# Antibody Fv variants against a bacterial toxin

The target was a bacterial toxin, or possibly one domain of it: MKNFKWDEEKNKLLKKERGVSFEEILNSTFWGAEKHKTRKNQIVLLFEHEKYVWVVPCVVDDKFIFLKTMFPSRKYTKMLKSKEGAK

The starting Fv was: VH: QVQLVQSGAEVKKPGSSVKVSCKASGGSFELYFFSWVRQAPGQGLEYLGWIFHLIDKTKYNEKFKGRVTITADKSTSTAYMELSSLRSEDTAVYYCARGGDELKLGIGGLKYWGQGTMVTVSS VL: DVVMTQSPLSLPVTLGQPASISCRSSQSLQKKDGNNYLYWFQQRPGQSPRRLIYKNSNRDSGVPDRFSGSGSGTDFTLKISRVEAEDVGVYYCMQSYDQPITFGQGTKLEIK

Computed backbone of the complex, before any changes:
Amino acid sequence: MKNFKWDEEKNKLLKKERGVSFEEILNSTFWGAEKHKTRKNQIVLLFEHEKYVWVVPCVVDDKFIFLKTMFPSRKYTKMLKSKEGAK
Amino acid sequence: QVQLVQSGAEVKKPGSSVKVSCKASGGSFELYFFSWVRQAPGQGLEYLGWIFHLIDKTKYNEKFKGRVTITADKSTSTAYMELSSLRSEDTAVYYCARGGDELKLGIGGLKYWGQGTMVTVSS
Amino acid sequence: DVVMTQSPLSLPVTLGQPASISCRSSQSLQKKDGNNYLYWFQQRPGQSPRRLIYKNSNRDSGVPDRFSGSGSGTDFTLKISRVEAEDVGVYYCMQSYDQPITFGQGTKLEIK
């Protein structure tokens, strides 16, 4: 398993302004991934955290997964609610 | 080019285990979902589960929970599927499959397939 | 589990004629992004499955344009506009909307 990395000042800002840190999102339910069409080492991880789907853009190298930012997605969150309602 | 090459055919006794390998080429191994699907003789396709090695996540079809283990080794670009407590009804061709780049959400759509591995469980 | 039901299970077709294979799911496969998470595969005799169509209507590279997918929600169709001898095999629909991934029973296409 690769080591996760991020800019700690960004992490503090995200916790303050969006209410979640990278540590918290990585401990949340993994929901899926999207690969970047043209940039080979870029991937988006999707996590469910507190009823929202969070989008986490990442850059991957041989040793590390660098978490760039994270944000909730209304589009993917609606998909989560729709799937729950489909039960 | 993407290629998935599987290990050779196996003949097993009931109660034993089998481990099938799937060596991938033509991409960044850990960035794709790898799935396992089986096909009993004359029957349809049955999904076993997937692995996403980048973050070490797996998911199994509950029908096989407790008997199926899916693992991966990035250094050899190889995914593995192990099925334990074999029964005669586990006789099947076992396929690995990799998702394509079109994946947006969840598991890939099984774009690339291995050649299959016949596992025969004699009763 | 989402149940995928194909019809017919056996489909004899005259060369050069069209063919249609139906796939019905036990629940909608459409997500809020508008996509239907429905796929079509071809398995020729003695070969591994080959993906033809992803997300209902998108043809994979190298798949002839005589193959097309249509439908929405719970009802989907694979059409072959003119059947050729190389089209003999078993066709499967598959959903990736919900876990576990499930397949239809298969439709055996053969030349009569």

All structures and binding outcomes here were computed, and none came from an assay. Binder residues carry H: or L: for the heavy or light chain, target residues have no prefix, and numbering is sequential along each chain.

The site had a sheet side and a helical side. CDR-H1 and CDR-H2 covered a hydrophobic strand surface including F4, F30, A33, I43, L45, V60 and I65. CDR-H3 reached from W31 and E34 across to the helical residues Y76 and M79, while the light chain met M79 and K83. Each candidate was built on the best design so far, called the parent sequence.

## The heavy chain across the sheet

With H:L31N/H:L54A, engagement with the target likely faded. H:L31 had rested against K35, I43 and V60, and H:L54 against V60 and I65. The candidate could not be placed reliably, but polar asparagine and small alanine presumably covered this greasy patch less well.

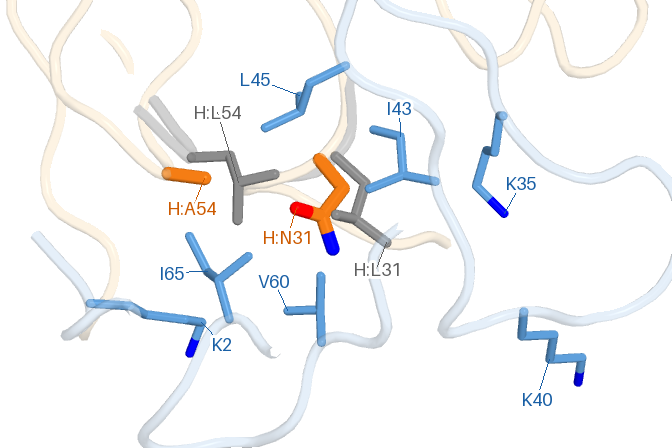
H:L31N/H:L54A is overlaid on the parent pose near K35, I43, V60 and I65, with old side chains gray, new ones orange and target residues blue. Dashes in these pictures mark polar contacts in a single prediction; only those that persist from model to model count as bonds in the text.

According to the structural model, H:F52L/H:G106A greatly decreased binding. The H:F52 ring had sat among F30, A33, I43 and L45, while H:G106 grazed G32 and A33. No dependable pose emerged; leucine may have underfilled the ring's space, or the added methyl crowded the strand.

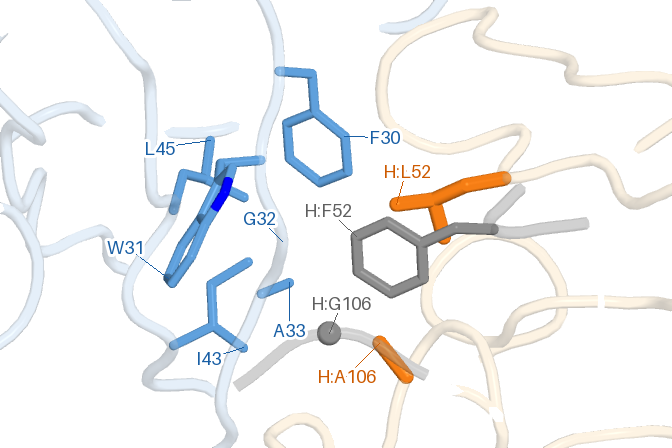
H:F52L/H:G106A is shown with F30, G32, A33, I43 and L45.

The binding outlook for H:F52L/H:L54T was likely strongly negative, and its placement was uncertain. Both substitutions trimmed hydrophobic surface from CDR-H2, and threonine brought a hydroxyl to the position that had covered V60 and I65.

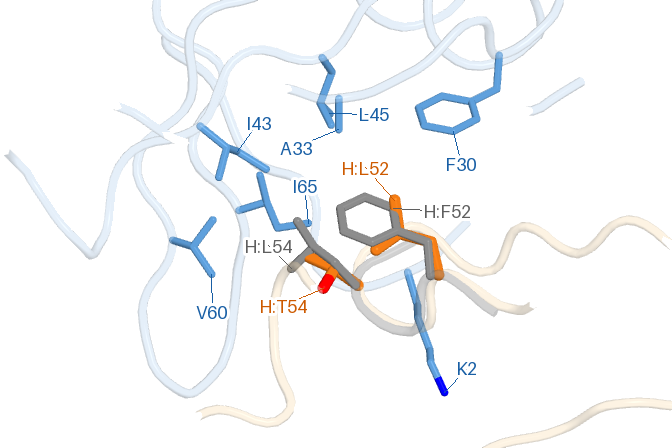
H:F52L/H:L54T is shown among F30, I43, L45, V60 and I65.

The H:Y32W/H:L105Y candidate was predicted to keep about the same affinity and was not carried forward. Tryptophan lay against K35 as tyrosine had, while H:Y105 retained Y76 and M79 but lost W31. The extra bulk apparently bought nothing overall.

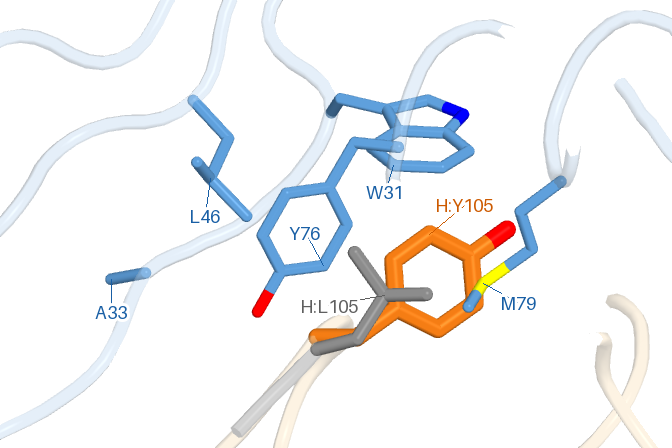
H:L105Y is shown beside W31, Y76 and M79.

In silico, the affinity of H:E30R/H:I55R fell far below that of the parent sequence. H:E30 had only skimmed V60 and D61, whereas H:I55 had nestled against F4 and F30. Burying a charge there seemed the likelier cost, though no trustworthy pose was available to check.

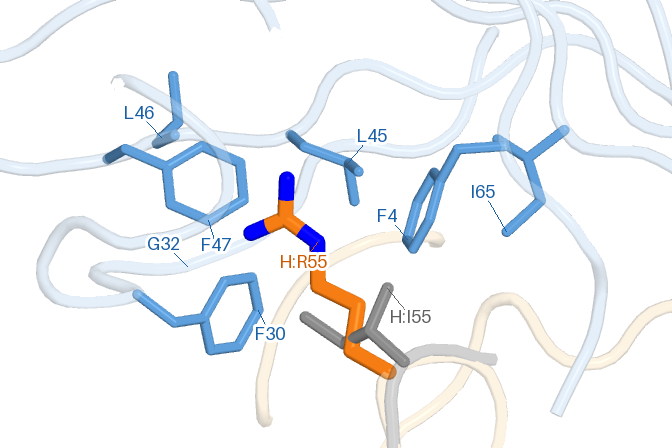
H:I55R is overlaid on the parent pose near F4, F30, L45 and F47.

## CDR-H3, CDR-L1 and the neighboring sheet contacts

With H:K104S/L:K31D, engagement likely intensified greatly, and this candidate became the parent sequence. H:K104 had leaned on E34, which serine only brushed. At L:31, lysine's contact with M79 gave way to an aspartate salt bridge with K75. L:D33 also paired with K75, L:Y97 reached M79 as L:K32 left it, and H:G106 formed a backbone hydrogen bond with A33. Removing positive charge near a lysine-rich helix plausibly helped, although neither substitution was tested alone.

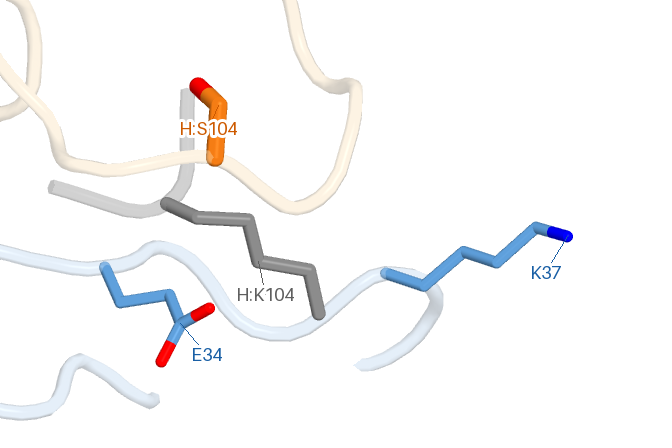
H:K104S is shown with E34 and K37.

In the structural model, H:F33M/H:F52L sharply decreased binding and left no reliable pose. Both rings had pressed against F30 and A33, and aliphatic replacements probably fitted less snugly. Every candidate containing H:F52L had fared much worse, which implicated that substitution without isolating it.

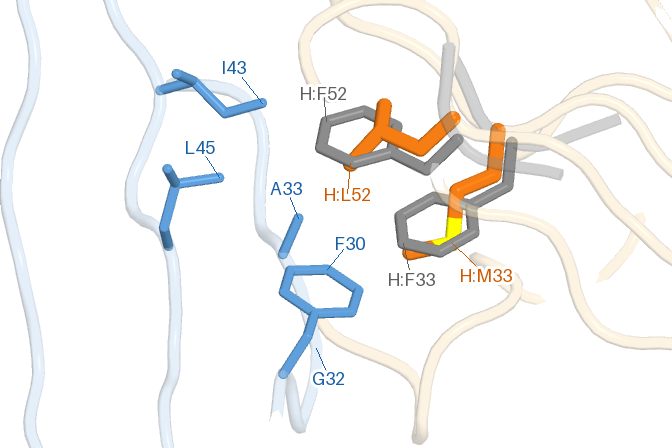
H:F33M/H:F52L is shown against F30, A33, I43 and L45.

For H:L103I/L:D33R, the binding outlook was likely negative. Isoleucine settled against E34, where leucine had been loose. Arginine lay along K75 and M79, but the salt bridges from L:D33 and L:D31 to K75 disappeared. New light-chain contacts with S82 apparently did not offset the charge reversal.

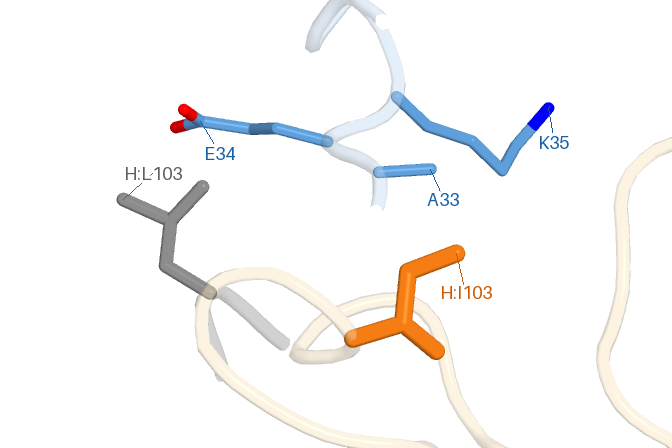
H:L103I is shown near A33, E34 and K35, with the parent overlaid on the new pose.

The H:E30R/H:L103H candidate was predicted to lose affinity. In this parent sequence H:E30 formed a salt bridge with K2; arginine put a like charge there instead, though it hydrogen-bonded to the D61 backbone. Histidine made firmer contact with K37 than leucine had. Repulsion from K2 may have outweighed these gains.

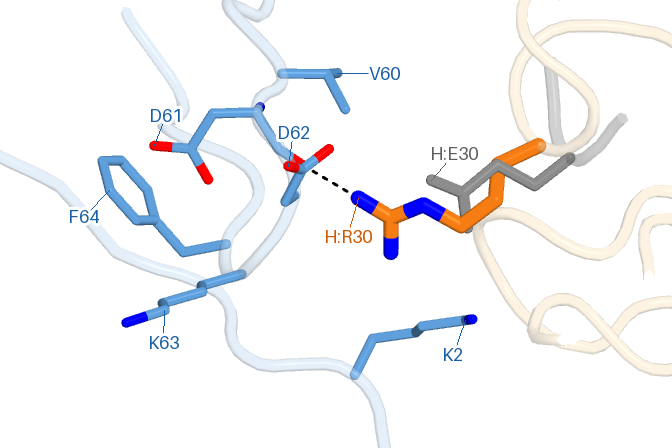
H:E30R is shown with K2, V60, D61 and D62.

The computed affinity of H:L103D/L:K32Y improved over the parent sequence, and both substitutions were kept. Tyrosine preserved lysine's contact with K75, added K78 and hydrogen-bonded to R74. H:D103 made no persistent contact, giving up leucine's light touch on E34 through K37. Both the ring's contacts and the more negative overall charge could have contributed.

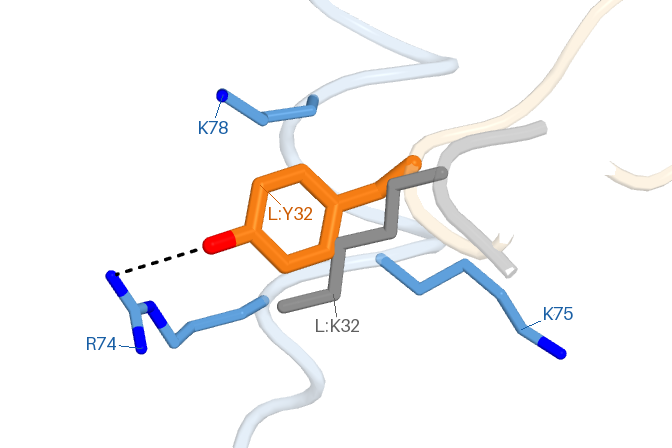
L:K32Y is shown beside R74, K75 and K78.

## The hydrophobic patch and the light-chain flank

With H:K57L/L:D31Q, engagement likely faded severely. Leucine still met F30, as lysine had, but H:W50 lost F30 and H:F33 lost A33. Both L:Q31 and L:Y32 shifted from K75 to M79, suggesting that the aspartate's charge had helped position the loop.

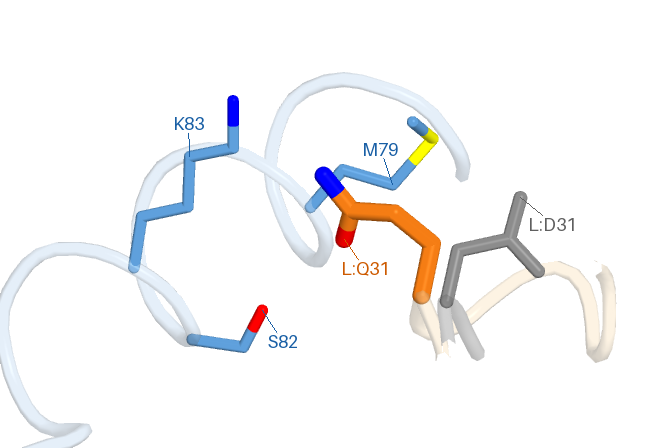
L:D31Q is shown near M79, S82 and K83, with the parent overlaid on the new pose.

According to the model, H:F52W/L:Y97S greatly decreased binding, with no settled pose. Tryptophan may have been too large for the space among F30, A33, I43 and L45. Serine, meanwhile, removed a tyrosine that had lain against M79 and K83 and hydrogen-bonded to S82.

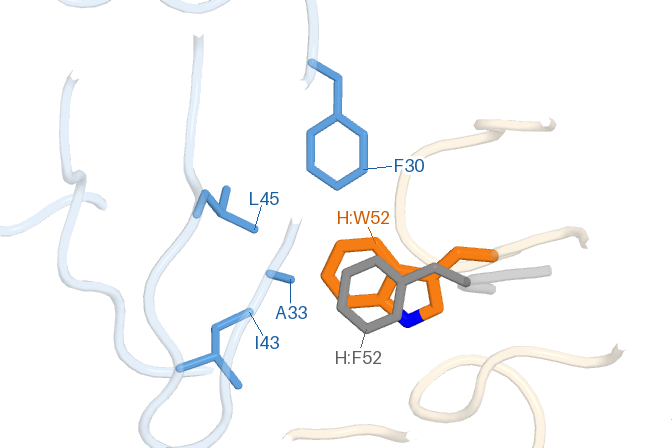
H:F52W is shown among F30, A33, I43 and L45.

The predicted outlook for H:E30D/L:D31Y was strongly negative. The shorter acid at H:30 scarcely reached K2 and lost the salt bridge. L:Y31 met M79 instead of K75, and L:D33 lost its own bridge to K75. The shift echoed glutamine's, again suggesting that L:31 needed its charge.

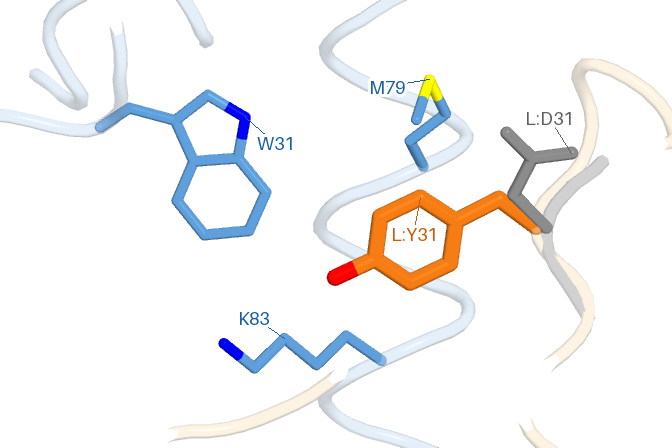
L:D31Y is shown near W31, M79 and K83, with the parent overlaid on the new pose.

The H:Y32Q/H:I55M candidate was expected to lose affinity. Glutamine kept little of tyrosine's contact with K35, while methionine retained F4 and F30 and added L45 and F47. However, the H:G106 hydrogen bond to A33 vanished, as did the contacts of H:L105 with Y76 and L:Y97 with M79. Fuller local packing may have come with poorer seating elsewhere.

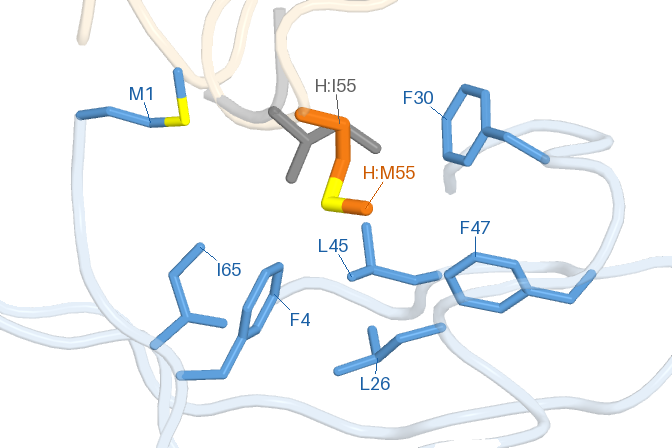
H:I55M is shown with F4, F30, L45 and F47.

## Around the helix

In silico, the affinity of H:I107V/L:D98T declined relative to the parent sequence. Neither residue at H:107 touched the target consistently. L:D98 had formed a salt bridge with K83, which threonine only grazed, so the lost charge pair was the simpler explanation.

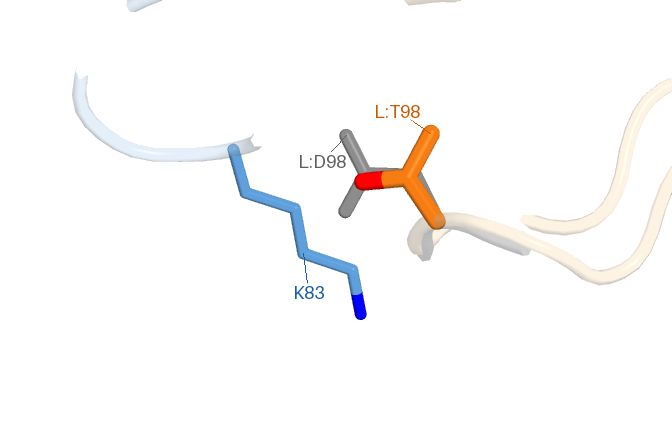
L:D98T is shown beside K83.

With H:L54Y/H:L105F, engagement likely faded a great deal. H:L54 had fitted against V60 and I65, and H:L105 among W31, Y76 and M79. The candidate had no convincing pose. Since a ring at H:105 had been tolerated in another pairing, crowding at H:54 seemed more probable.

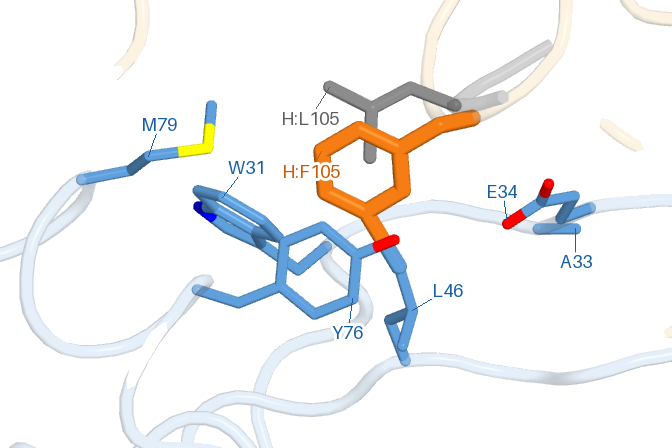
H:L105F is shown with W31, L46, Y76 and M79.

According to the structural model, H:S104D/L:Y32S increased binding, and it replaced the parent sequence. Aspartate, like serine before it, only brushed E34 and Y76. L:S32 gave up the hydrogen bond to R74 and most of the contact with K75 and K78. These contacts did not explain the gain, though longer-range attraction between the new acid and the target's basic residues was possible.

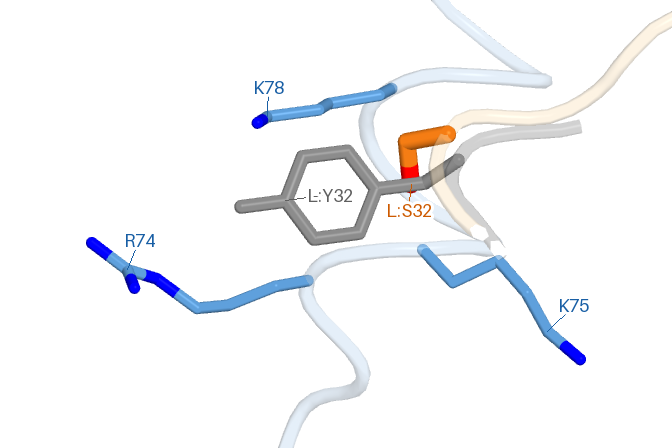
L:Y32S is shown beside R74, K75 and K78.

## What this target wants from a binder

The best design overall was: VH: QVQLVQSGAEVKKPGSSVKVSCKASGGSFELYFFSWVRQAPGQGLEYLGWIFHLIDKTKYNEKFKGRVTITADKSTSTAYMELSSLRSEDTAVYYCARGGDEDDLGIGGLKYWGQGTMVTVSS VL: DVVMTQSPLSLPVTLGQPASISCRSSQSLQDSDGNNYLYWFQQRPGQSPRRLIYKNSNRDSGVPDRFSGSGSGTDFTLKISRVEAEDVGVYYCMQSYDQPITFGQGTKLEIK

It differed from the start by H:L103D/H:K104D/L:K31D/L:K32S and was predicted to bind far better.

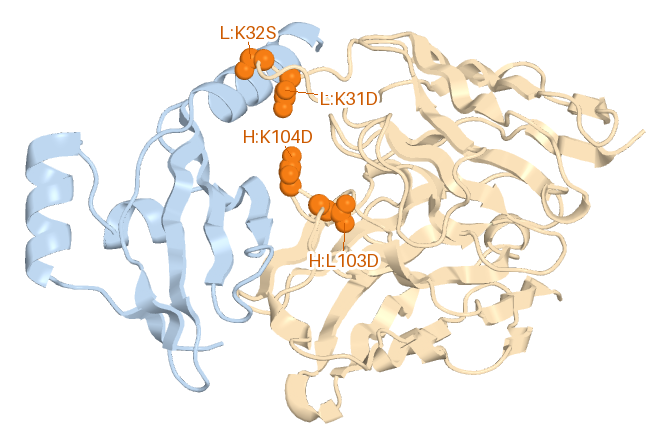
The final complex is shown with the target pale blue, the binder pale orange and side chains that differ from the start as orange spheres.

On the sheet, the predictions favored closely fitted hydrophobic side chains: aromatic H:F33, H:W50 and H:F52 around F30, leucines at H:31 and H:54 over V60, and H:I55 against F4 and F30. H:L105 linked W31 on the sheet to Y76 on the helix.

Around that core, they favored acids facing the target's lysines: L:D31 and L:D33 at K75, L:D98 near K83, H:D101 at K35, and the longer reach of H:E30 at K2. L:Y97 supplied packing and hydrogen bonds along M79, S82 and K83. The best design also had aspartates at H:103 and H:104 and serine at L:32, none in close contact with the target.

The predictions disfavored candidates that resized H:F52 or H:L54, put polar or charged groups on the hydrophobic patch, or neutralized or reversed the acids facing lysines. Because substitutions always came in pairs, each single-position preference remained an inference.